The target was the bacterial ribosomal silencing factor RsfS.

Target sequence: MTEEDAYKTARQVVEYALTKKAQDIWLMHIGHLSSIADYFVICQGDSEVQVRAIADAIVDGMQDEGVQVWHREGYDYLHWVLLDYVDVVVHVFHKDTRPFYGLERLWGDAEKEIFSE

Starting nanobody, numbered sequentially along the chain: QLQLVETGGGLVKPGGSLRLSCVVSGFTVRGHFMAWVRQAPGKELEWVSTIMQLAGVTYYEDSVRGRFTISTDNAKNTLYLQMSSLKPEDTAVYYCARARGPPPDDYDGFDPWGQGTQVTVSS

Computed backbone of the complex, before any changes:
């Protein structure tokens, strides 16, 4: 997957997250800082139910685009759900958990785009 | 058939160093929360460190912060614990395990576990 293809994937993830009113969506360009991924998409929901709805909307929507999630983590507790799309890693946090782990601060040197509403 | 195999334990003098390894088969370390947990003789389990490579995060119990380093080698599907400045109170059996999430976590959710490797710090 090229970096342009990874960016397109990340933007599609943002669109599906918005369909479930995910808040404070950060699209972060990690690829220049680390080999972990090209992009992180970080967002939050207000409740465990909303976190599940956001994660499901992303997985189902990306599957309709022909993009299969490689690995999913965190569904048991719904406070930090990770969706591994290889070059794009999606982080869906419960609002109470996101500031505690502070991934945005950890990756503070990354270029970013922020989406709301 | 998930399997975790720890190696690298042994006897070391105070101030010494050891590197523990945990070779994983049946799943990838990259995509999971992986933890080290220890049990001293006659004591309860004590969480030591957790890594989630996919997020680029590591966590340490306060008494080991600055002395222990958790890491992975994704090509070898292996989890490591580099221990330095070892103290007699670090004497324990060290287990690697797959956790459900970031710390704090409930040990009931850890699955699978390795069989453990003994670390003894003594003069």
């Amino acid at each position: 997957m090229t970096e342009e293809d990874a960016y397109k994937t990340a933007r599609q993830v943002v669109e599906y997250a918005l369909t479930k009113k995910a808040q404070d969506i950060w699209l972060m360009h990690i690829g220049h800082l680390s080999s972990i991924a090209d992009y992180f998409v970080i967002c939050q929901g207000d409740s465990e139910v909303q976190v599940r709805a956001i994660a499901d909307a992303i997985v189902d929507g990306m599957q309709d685009e022909g993009v299969q999630v490689w690995h999913r983590e965190g569904y048991d507790y719904l406070h930090w759900v990770l969706l591994d799309y290889v070059d794009v890693v999606v982080h869906v946090f419960h609002k109470d958990t996101r500031p505690f782990y502070g991934l945005e601060r950890l990756w503070g040197d990354a270029e970013k785009e922020i989406f709301s509403e | 058939q998930l399997q975790l195999v720890e190696t690298g334990g042994g006897l070391v003098k105070p101030g010494g160093s050891l590197r523990l390894s945990c070779v994983v088969s049946g799943f990838t370390v990259r995509g999971h929360f992986m933890a080290w947990v220890r049990q001293a003789p006659g004591k309860e389990l004590e969480w030591v460190s957790t890594i989630m490579q996919l997020a680029g995060v590591t966590y340490y119990e306060d008494s080991v912060r600055g002395r222990f380093t958790i890491s992975t080698d994704n090509a070898k599907n292996t989890l490591y614990l580099q221990m330095s400045s070892l103290k007699p109170e670090d004497t324990a059996v060290y287990y690697c395990a797959r956790a459900r999430g970031p710390p704090p976590d409930d040990y009931d959710g850890f699955d699978p576990w390795g069989q453990g490797t003994q670390v003894t710090v003594s003069s």

All structures, and every judgement of whether a substitution raised, lowered or preserved binding, were computed rather than measured.

## Design 1: G56A

Once G56A was in CDR2, predicted affinity was lower than for the starting design. G56 had only grazed target I36, L106 and W107, and the variant could not be placed reliably on the target. Glycine allows backbone conformations that other residues resist, so even an added methyl group may have disturbed the loop.

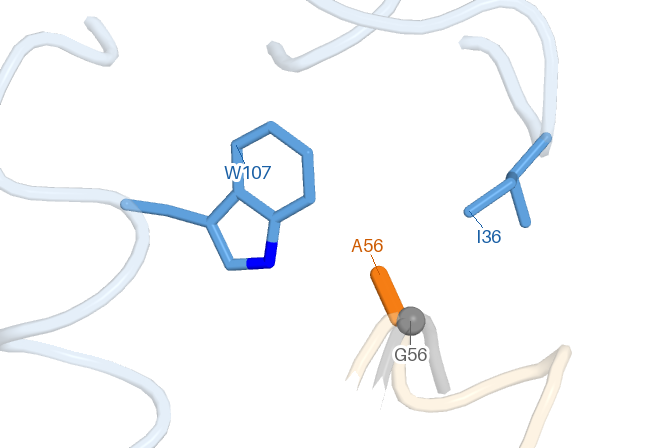
G56A beside target I36 and W107, with the old side chain gray, the new one orange and target residues blue. Here and below, any dashes link polar atoms that lie close in one sampled model; only those that persist from model to model count as bonds in the text.

## Design 2: M52F and Y59N

Carrying M52F and Y59N in CDR2, the binder was predicted to bind worse than the running best. M52 had rested against target L82, while Y59 had lightly brushed target Y101. No dependable complex emerged. A rigid ring may fit poorly where flexible methionine sat, but either substitution could have caused the loss.

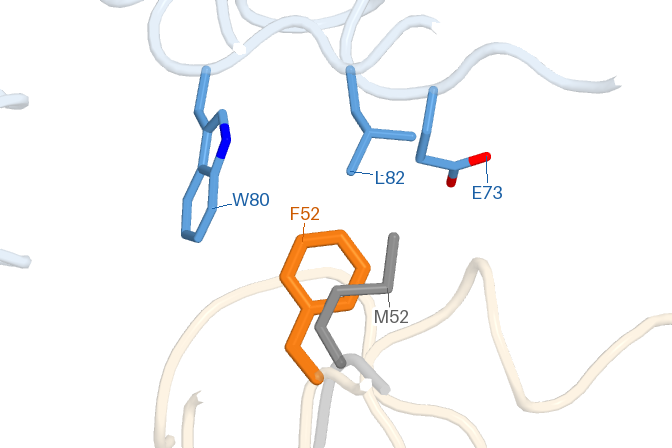
M52F with target E73, W80 and L82.

## Design 3: A55L

The CDR2 substitution A55L weakened the modelled interaction with the target. A55 had set its methyl group against target W80, and the leucine variant had no clear binding position. Leucine preserves the nonpolar chemistry, so its greater bulk was the likelier problem.

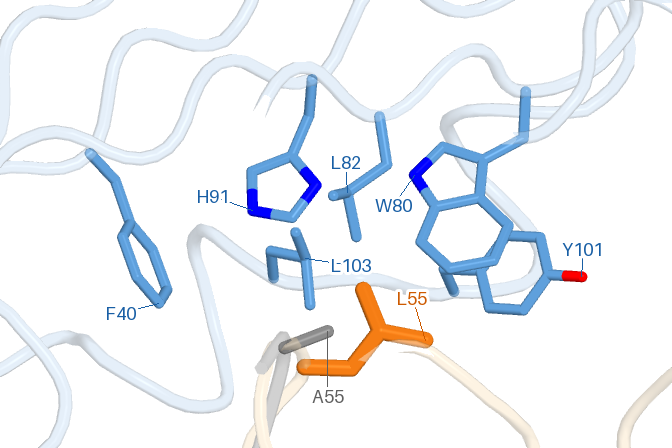
A55L among target F40, W80, L82, H91, Y101 and L103.

## Design 4: L54Y

With L54Y in CDR2, computed affinity was far lower. L54 had lain against target D84 and V89, whereas the tyrosine's contacts could not be established. A longer, flatter side chain with a polar tip probably suited this space less well than branched leucine.

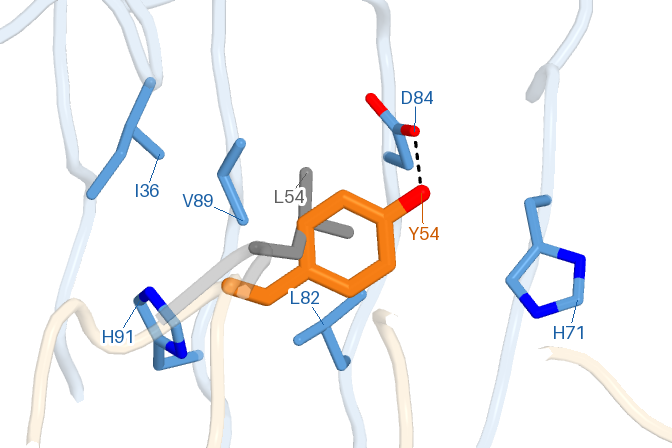
L54Y and nearby target residues, including L82, D84 and V89.

## Design 5: G31D and G56R

Bearing G31D in CDR1 and G56R in CDR2, the binder was expected to bind far worse than the running best. The G31 backbone had hydrogen-bonded to target H71, and G56 had skimmed target I36, L106 and W107. The variant's placement was uncertain. Both glycines gained bulk and charge, and arginine seems a poor match for those nonpolar neighbours, but the two effects were not separated.

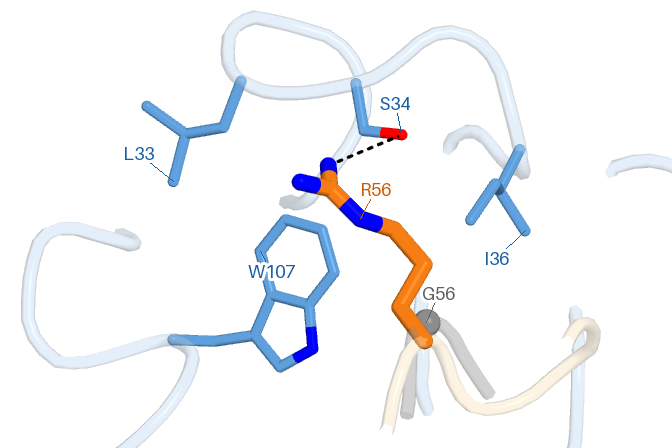
G56R near target L33, S34, I36 and W107.

## Design 6: R30V

R30V, in CDR1, greatly weakened the predicted interaction. R30 had formed a salt bridge with target D84 and hydrogen bonds to the backbone of target I36 and V86. Valine's short, uncharged side chain can do neither, and no reliable complex was found. The arginine therefore appeared to be a polar anchor.

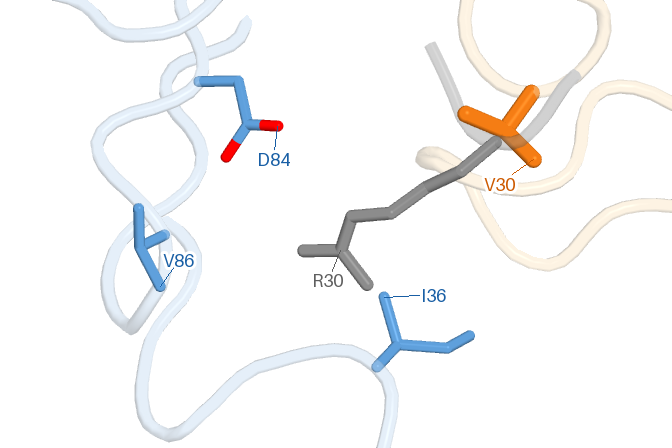
R30V with target I36, D84 and V86.

## Design 7: A55V

Once A55V was in CDR2, modelled affinity was lower. Alanine had fitted against target W80, but the valine variant did not settle into a trustworthy arrangement. Together with A55L, this suggested that the site had little room for even a modestly larger side chain.

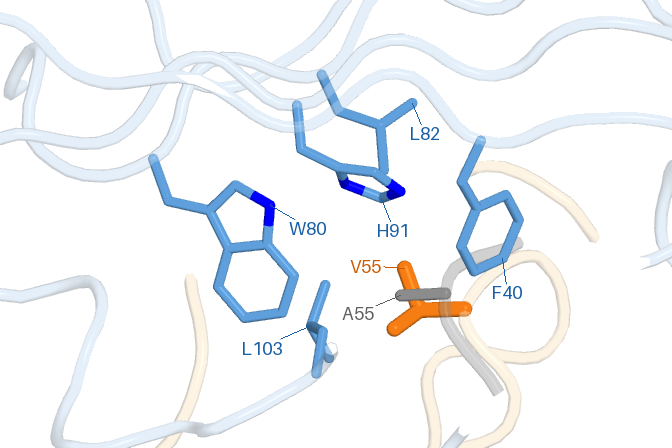
A55V among target F40, W80, L82, H91 and L103.

## Design 8: A55G and Y107L

With A55G in CDR2 and Y107L in CDR3, the binder was predicted to bind less well than the running best. Glycine removed the methyl group that had met target W80, while binder Y107 had made no lasting contact with the target. The new interface was unresolved. Position 55 may need to be filled as well as kept small, although an indirect effect of Y107L could not be excluded.

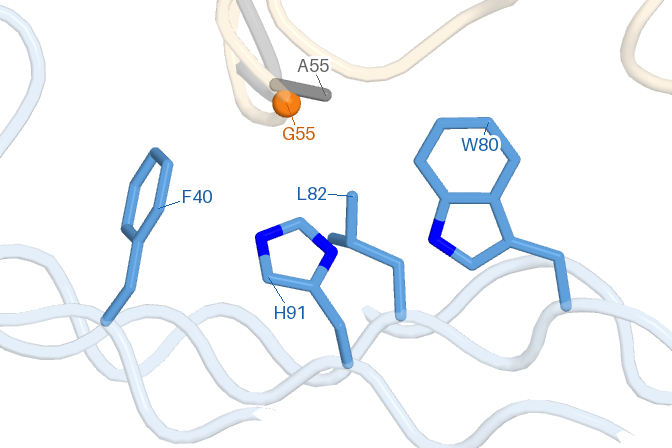
A55G beside target F40, W80, L82 and H91.

## Design 9: M52G and A55D

Together, the CDR2 substitutions M52G and A55D sharply weakened the computed interaction. M52 had leaned on target L82 and A55 on target W80, and the variant gave no credible binding geometry. One substitution stripped away nonpolar surface and the other introduced a charge where burial would be costly. Either could have accounted for the drop.

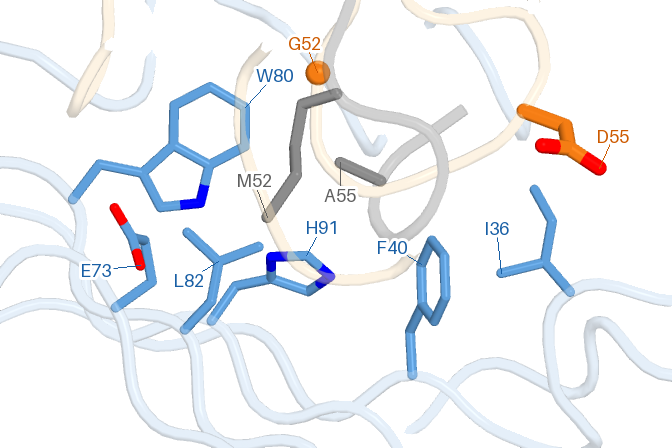
M52G and A55D laid onto the earlier design's pose, with target residues including F40, W80 and L82.

## Design 10: Q53M and R100M

With Q53M in CDR2 and R100M in CDR3, predicted affinity was essentially unchanged. Methionine at 53 only brushed target I36, as glutamine had, and neither residue at binder position 100 held a steady contact. Both original side chains seemed dispensable here. The starting design remained the running best.

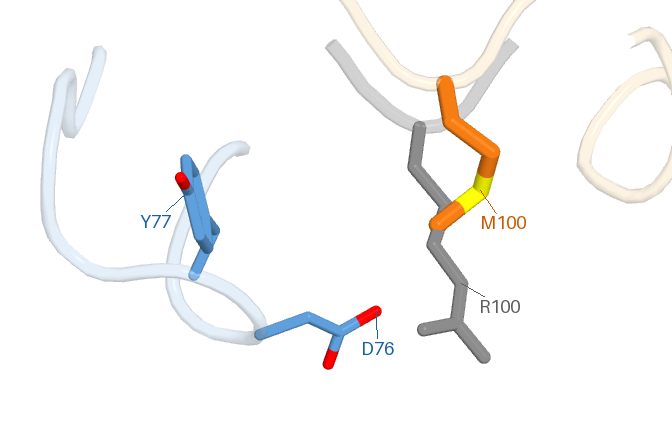
R100M with target D76 and Y77.

## Design 11: G31D and H32F

Carrying G31D and H32F in CDR1, the binder was modelled as binding far worse than the running best. G31 had made its backbone hydrogen bond to target H71, and H32 had just reached target H71 and E73. The new contacts could not be assigned. Both designs containing G31D fell steeply, which cast suspicion on aspartate near the target's acidic E73 and D84, though it was never tested alone.

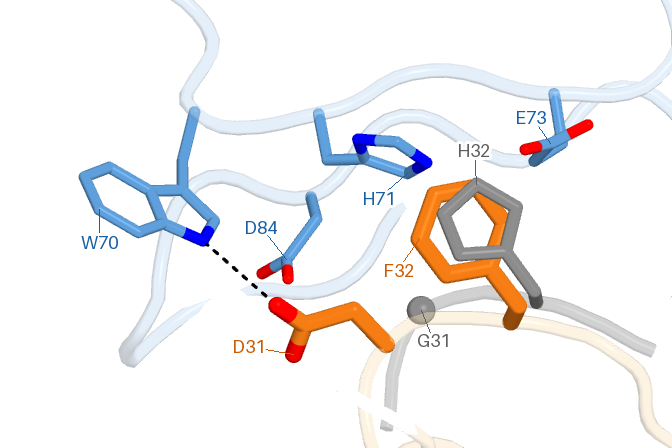
G31D and H32F beside target W70, H71, E73 and D84.

## Design 12: Q53G and P102M

Q53G in CDR2 and P102M in CDR3 together strengthened the predicted interaction, and this design became the running best. Position 53 still grazed target I36, and M102 lay against target Y101 as proline had. These similar contacts did not explain the gain. Glycine may have let CDR2 settle more closely, or methionine may have adapted better to the tyrosine ring.

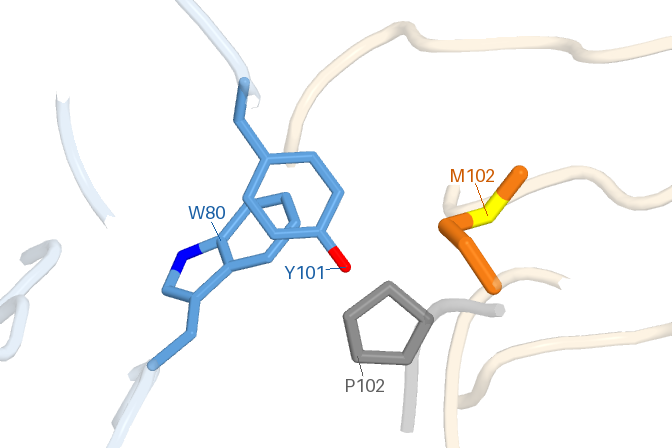
P102M with target W80 and Y101.

## Design 13: V57Y and P103F

Once V57Y in CDR2 and P103F in CDR3 were added, computed affinity was lower than for the new running best. V57 had made glancing contact with target L103 and L106, and binder P103 had no consistent partner. The variant could not be positioned with confidence, so the contacts did not show whether one ring or the combination was unfavourable in this sequence.

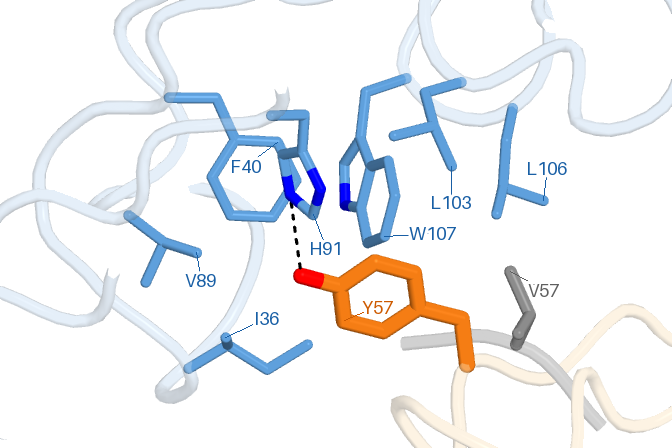
V57Y and surrounding target residues, including L103, L106 and W107.

## Design 14: A55V and D105F

Bearing A55V in CDR2 and D105F in CDR3, the binder was expected to bind much worse than the running best. A55 by then nestled against target W80 and L103, with a backbone hydrogen bond to target W107, while D105 had no stable contact. No convincing complex resulted. Valine probably crowded the site again, and D105F may have added to the loss.

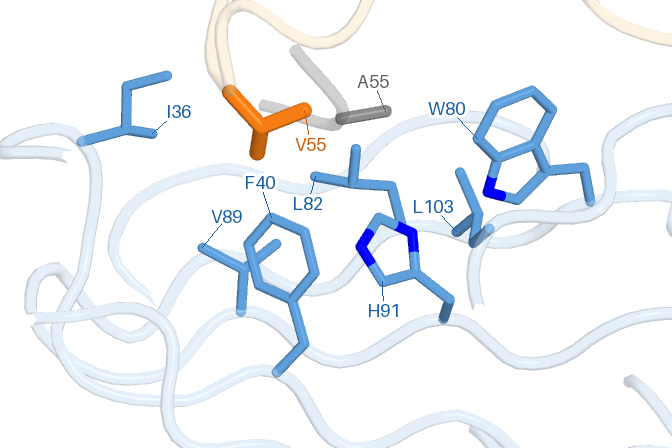
A55V among target residues including F40, W80, L82 and L103.

## Design 15: L54F

L54F, in CDR2, severely weakened the modelled interaction. L54 had been seated against target L82, D84 and V89, and the phenylalanine variant's orientation was unclear. Since tyrosine had fared similarly, the common difficulty was probably the size and shape of the ring rather than the hydroxyl.

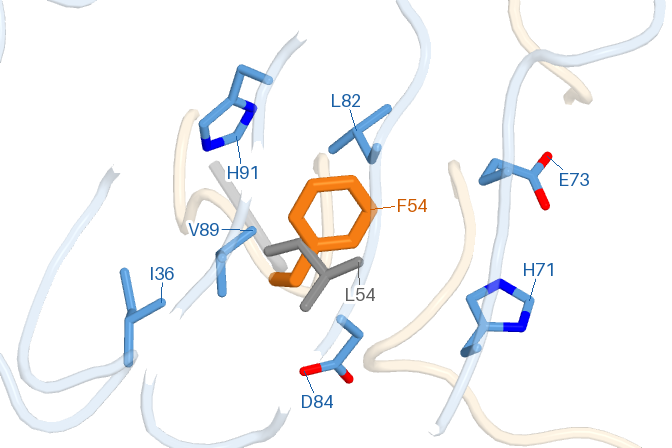
L54F laid onto the earlier design's pose, with target residues including L82, D84 and V89.

## Design 16: M52H

With M52H in CDR2, predicted affinity was lower. Methionine had packed against target L82, but histidine hardly reached it, and the hydrogen bond from the binder's G31 backbone to target H71 disappeared. A more polar, less flexible side chain seemed to fit this nonpolar spot poorly, with effects extending to CDR1.

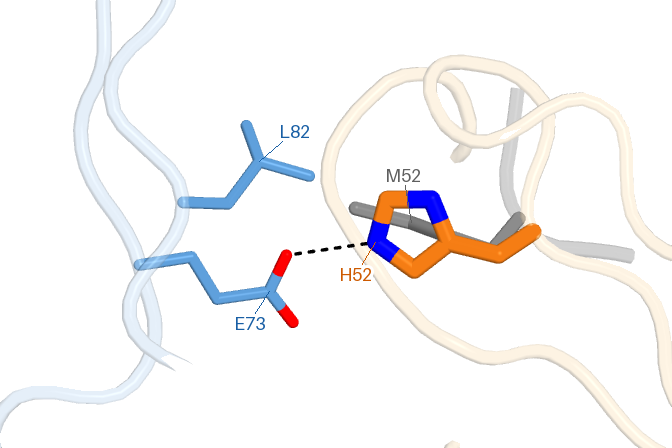
M52H beside target E73 and L82.

## Design 17: M102P

Carrying the CDR3 reversion M102P, the binder was predicted to bind much like the running best. Proline met target Y101 as methionine had, although binder A55 lost its packing against target L103. This design differed from the start only by Q53G, which pointed to that glycine as the main source of the gain in design 12. The running best kept M102.

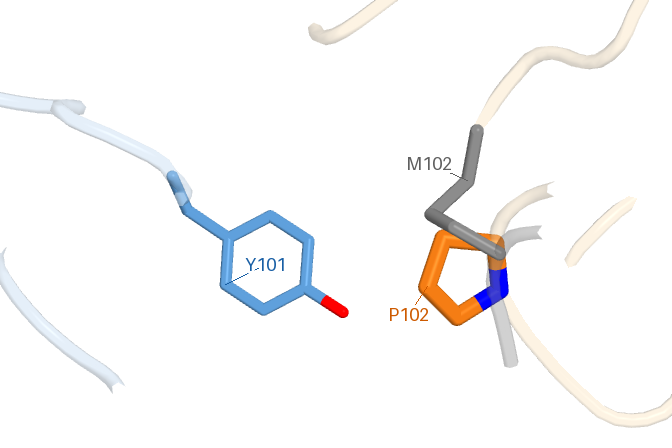
M102P with target Y101.

## Design 18: V57Y and Y59Q

The CDR2 pair V57Y and Y59Q strengthened the computed interaction, and both were carried forward. Where V57 had only skirted target L103 and L106, Y57 pressed against target W80, Y101 and L103. Binder Y59 had been resting on target Y101, whereas Q59 made no persistent contact.

V57Y had also been part of the loss in design 13, where Y59 was still present. One reading is that the two tyrosines competed for space near target Y101 and glutamine made room, but neither substitution was tested alone.

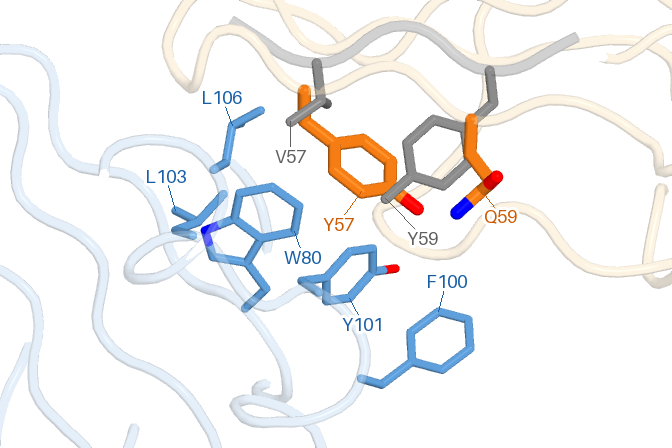
V57Y and Y59Q with target W80, F100, Y101, L103 and L106.

## Design 19: P103F

Once P103F was in CDR3, predicted affinity was far higher, and the substitution was kept. In the running best, binder P103 had come to lie against target F100. Phenylalanine retained that partner and plausibly offered it a broader, aromatic surface. Elsewhere, binder H32 gained packing against target H71, while binder R100 lost its contact with target Y77 and M102 its backbone hydrogen bond to target Y101.

This sequence differed from design 13 only by Y59Q, so the benefit of the two new rings apparently depended on replacing Y59.

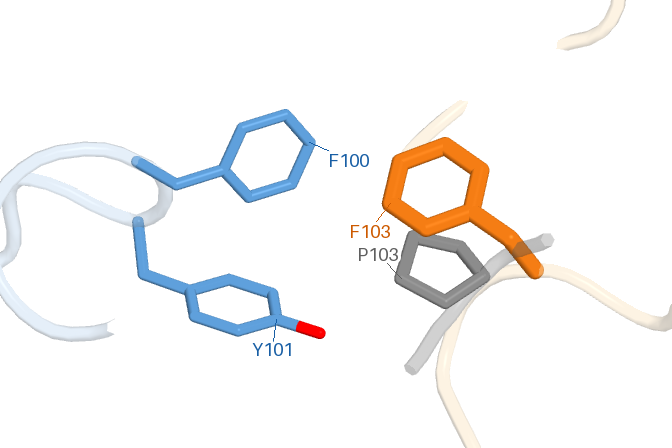
P103F beside target F100 and Y101.

## The final design

Design 19 was the best overall, with far better predicted binding than the start and a confidently modelled interface. It carried Q53G, V57Y, Y59Q, P102M and P103F.

Final sequence: QLQLVETGGGLVKPGGSLRLSCVVSGFTVRGHFMAWVRQAPGKELEWVSTIMGLAGYTQYEDSVRGRFTISTDNAKNTLYLQMSSLKPEDTAVYYCARARGMFPDDYDGFDPWGQGTQVTVSS

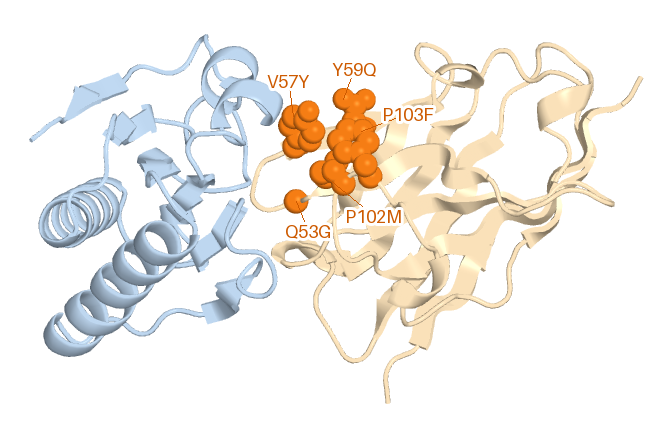
The whole final complex, with the target pale blue, the binder pale orange and side chains that differ from the start as orange spheres.

## What RsfS wants from a binder

In CDR1, the predictions favoured arginine at 30, pairing with target D84 and bonding to the backbone of target I36 and V86. They also favoured keeping glycine at 31, whose backbone bonded to target H71. In the final model, binder H32 lay against that same histidine, and F33, which was never varied, covered target E73 and W80.

In CDR2, they favoured closely sized nonpolar side chains: methionine at 52 against target W80 and L82, leucine at 54 against target L82, D84 and V89, and alanine at 55 against target W80 and L103. Glycine was preferred at 53 and 56, possibly for loop shape.

The predicted room for improvement lay largely on the target's helical F100, Y101 and L103. These suited tyrosine at binder position 57 and phenylalanine at 103, with glutamine replacing tyrosine at 59. Methionine and proline served about equally at 102 when compared.

The predictions argued against removing R30, placing rings at 52 or 54, enlarging 55 or 56 and, less certainly, adding charge at 31, 55 or 56. They also disfavoured combining Y57 and F103 while the binder still carried Y59.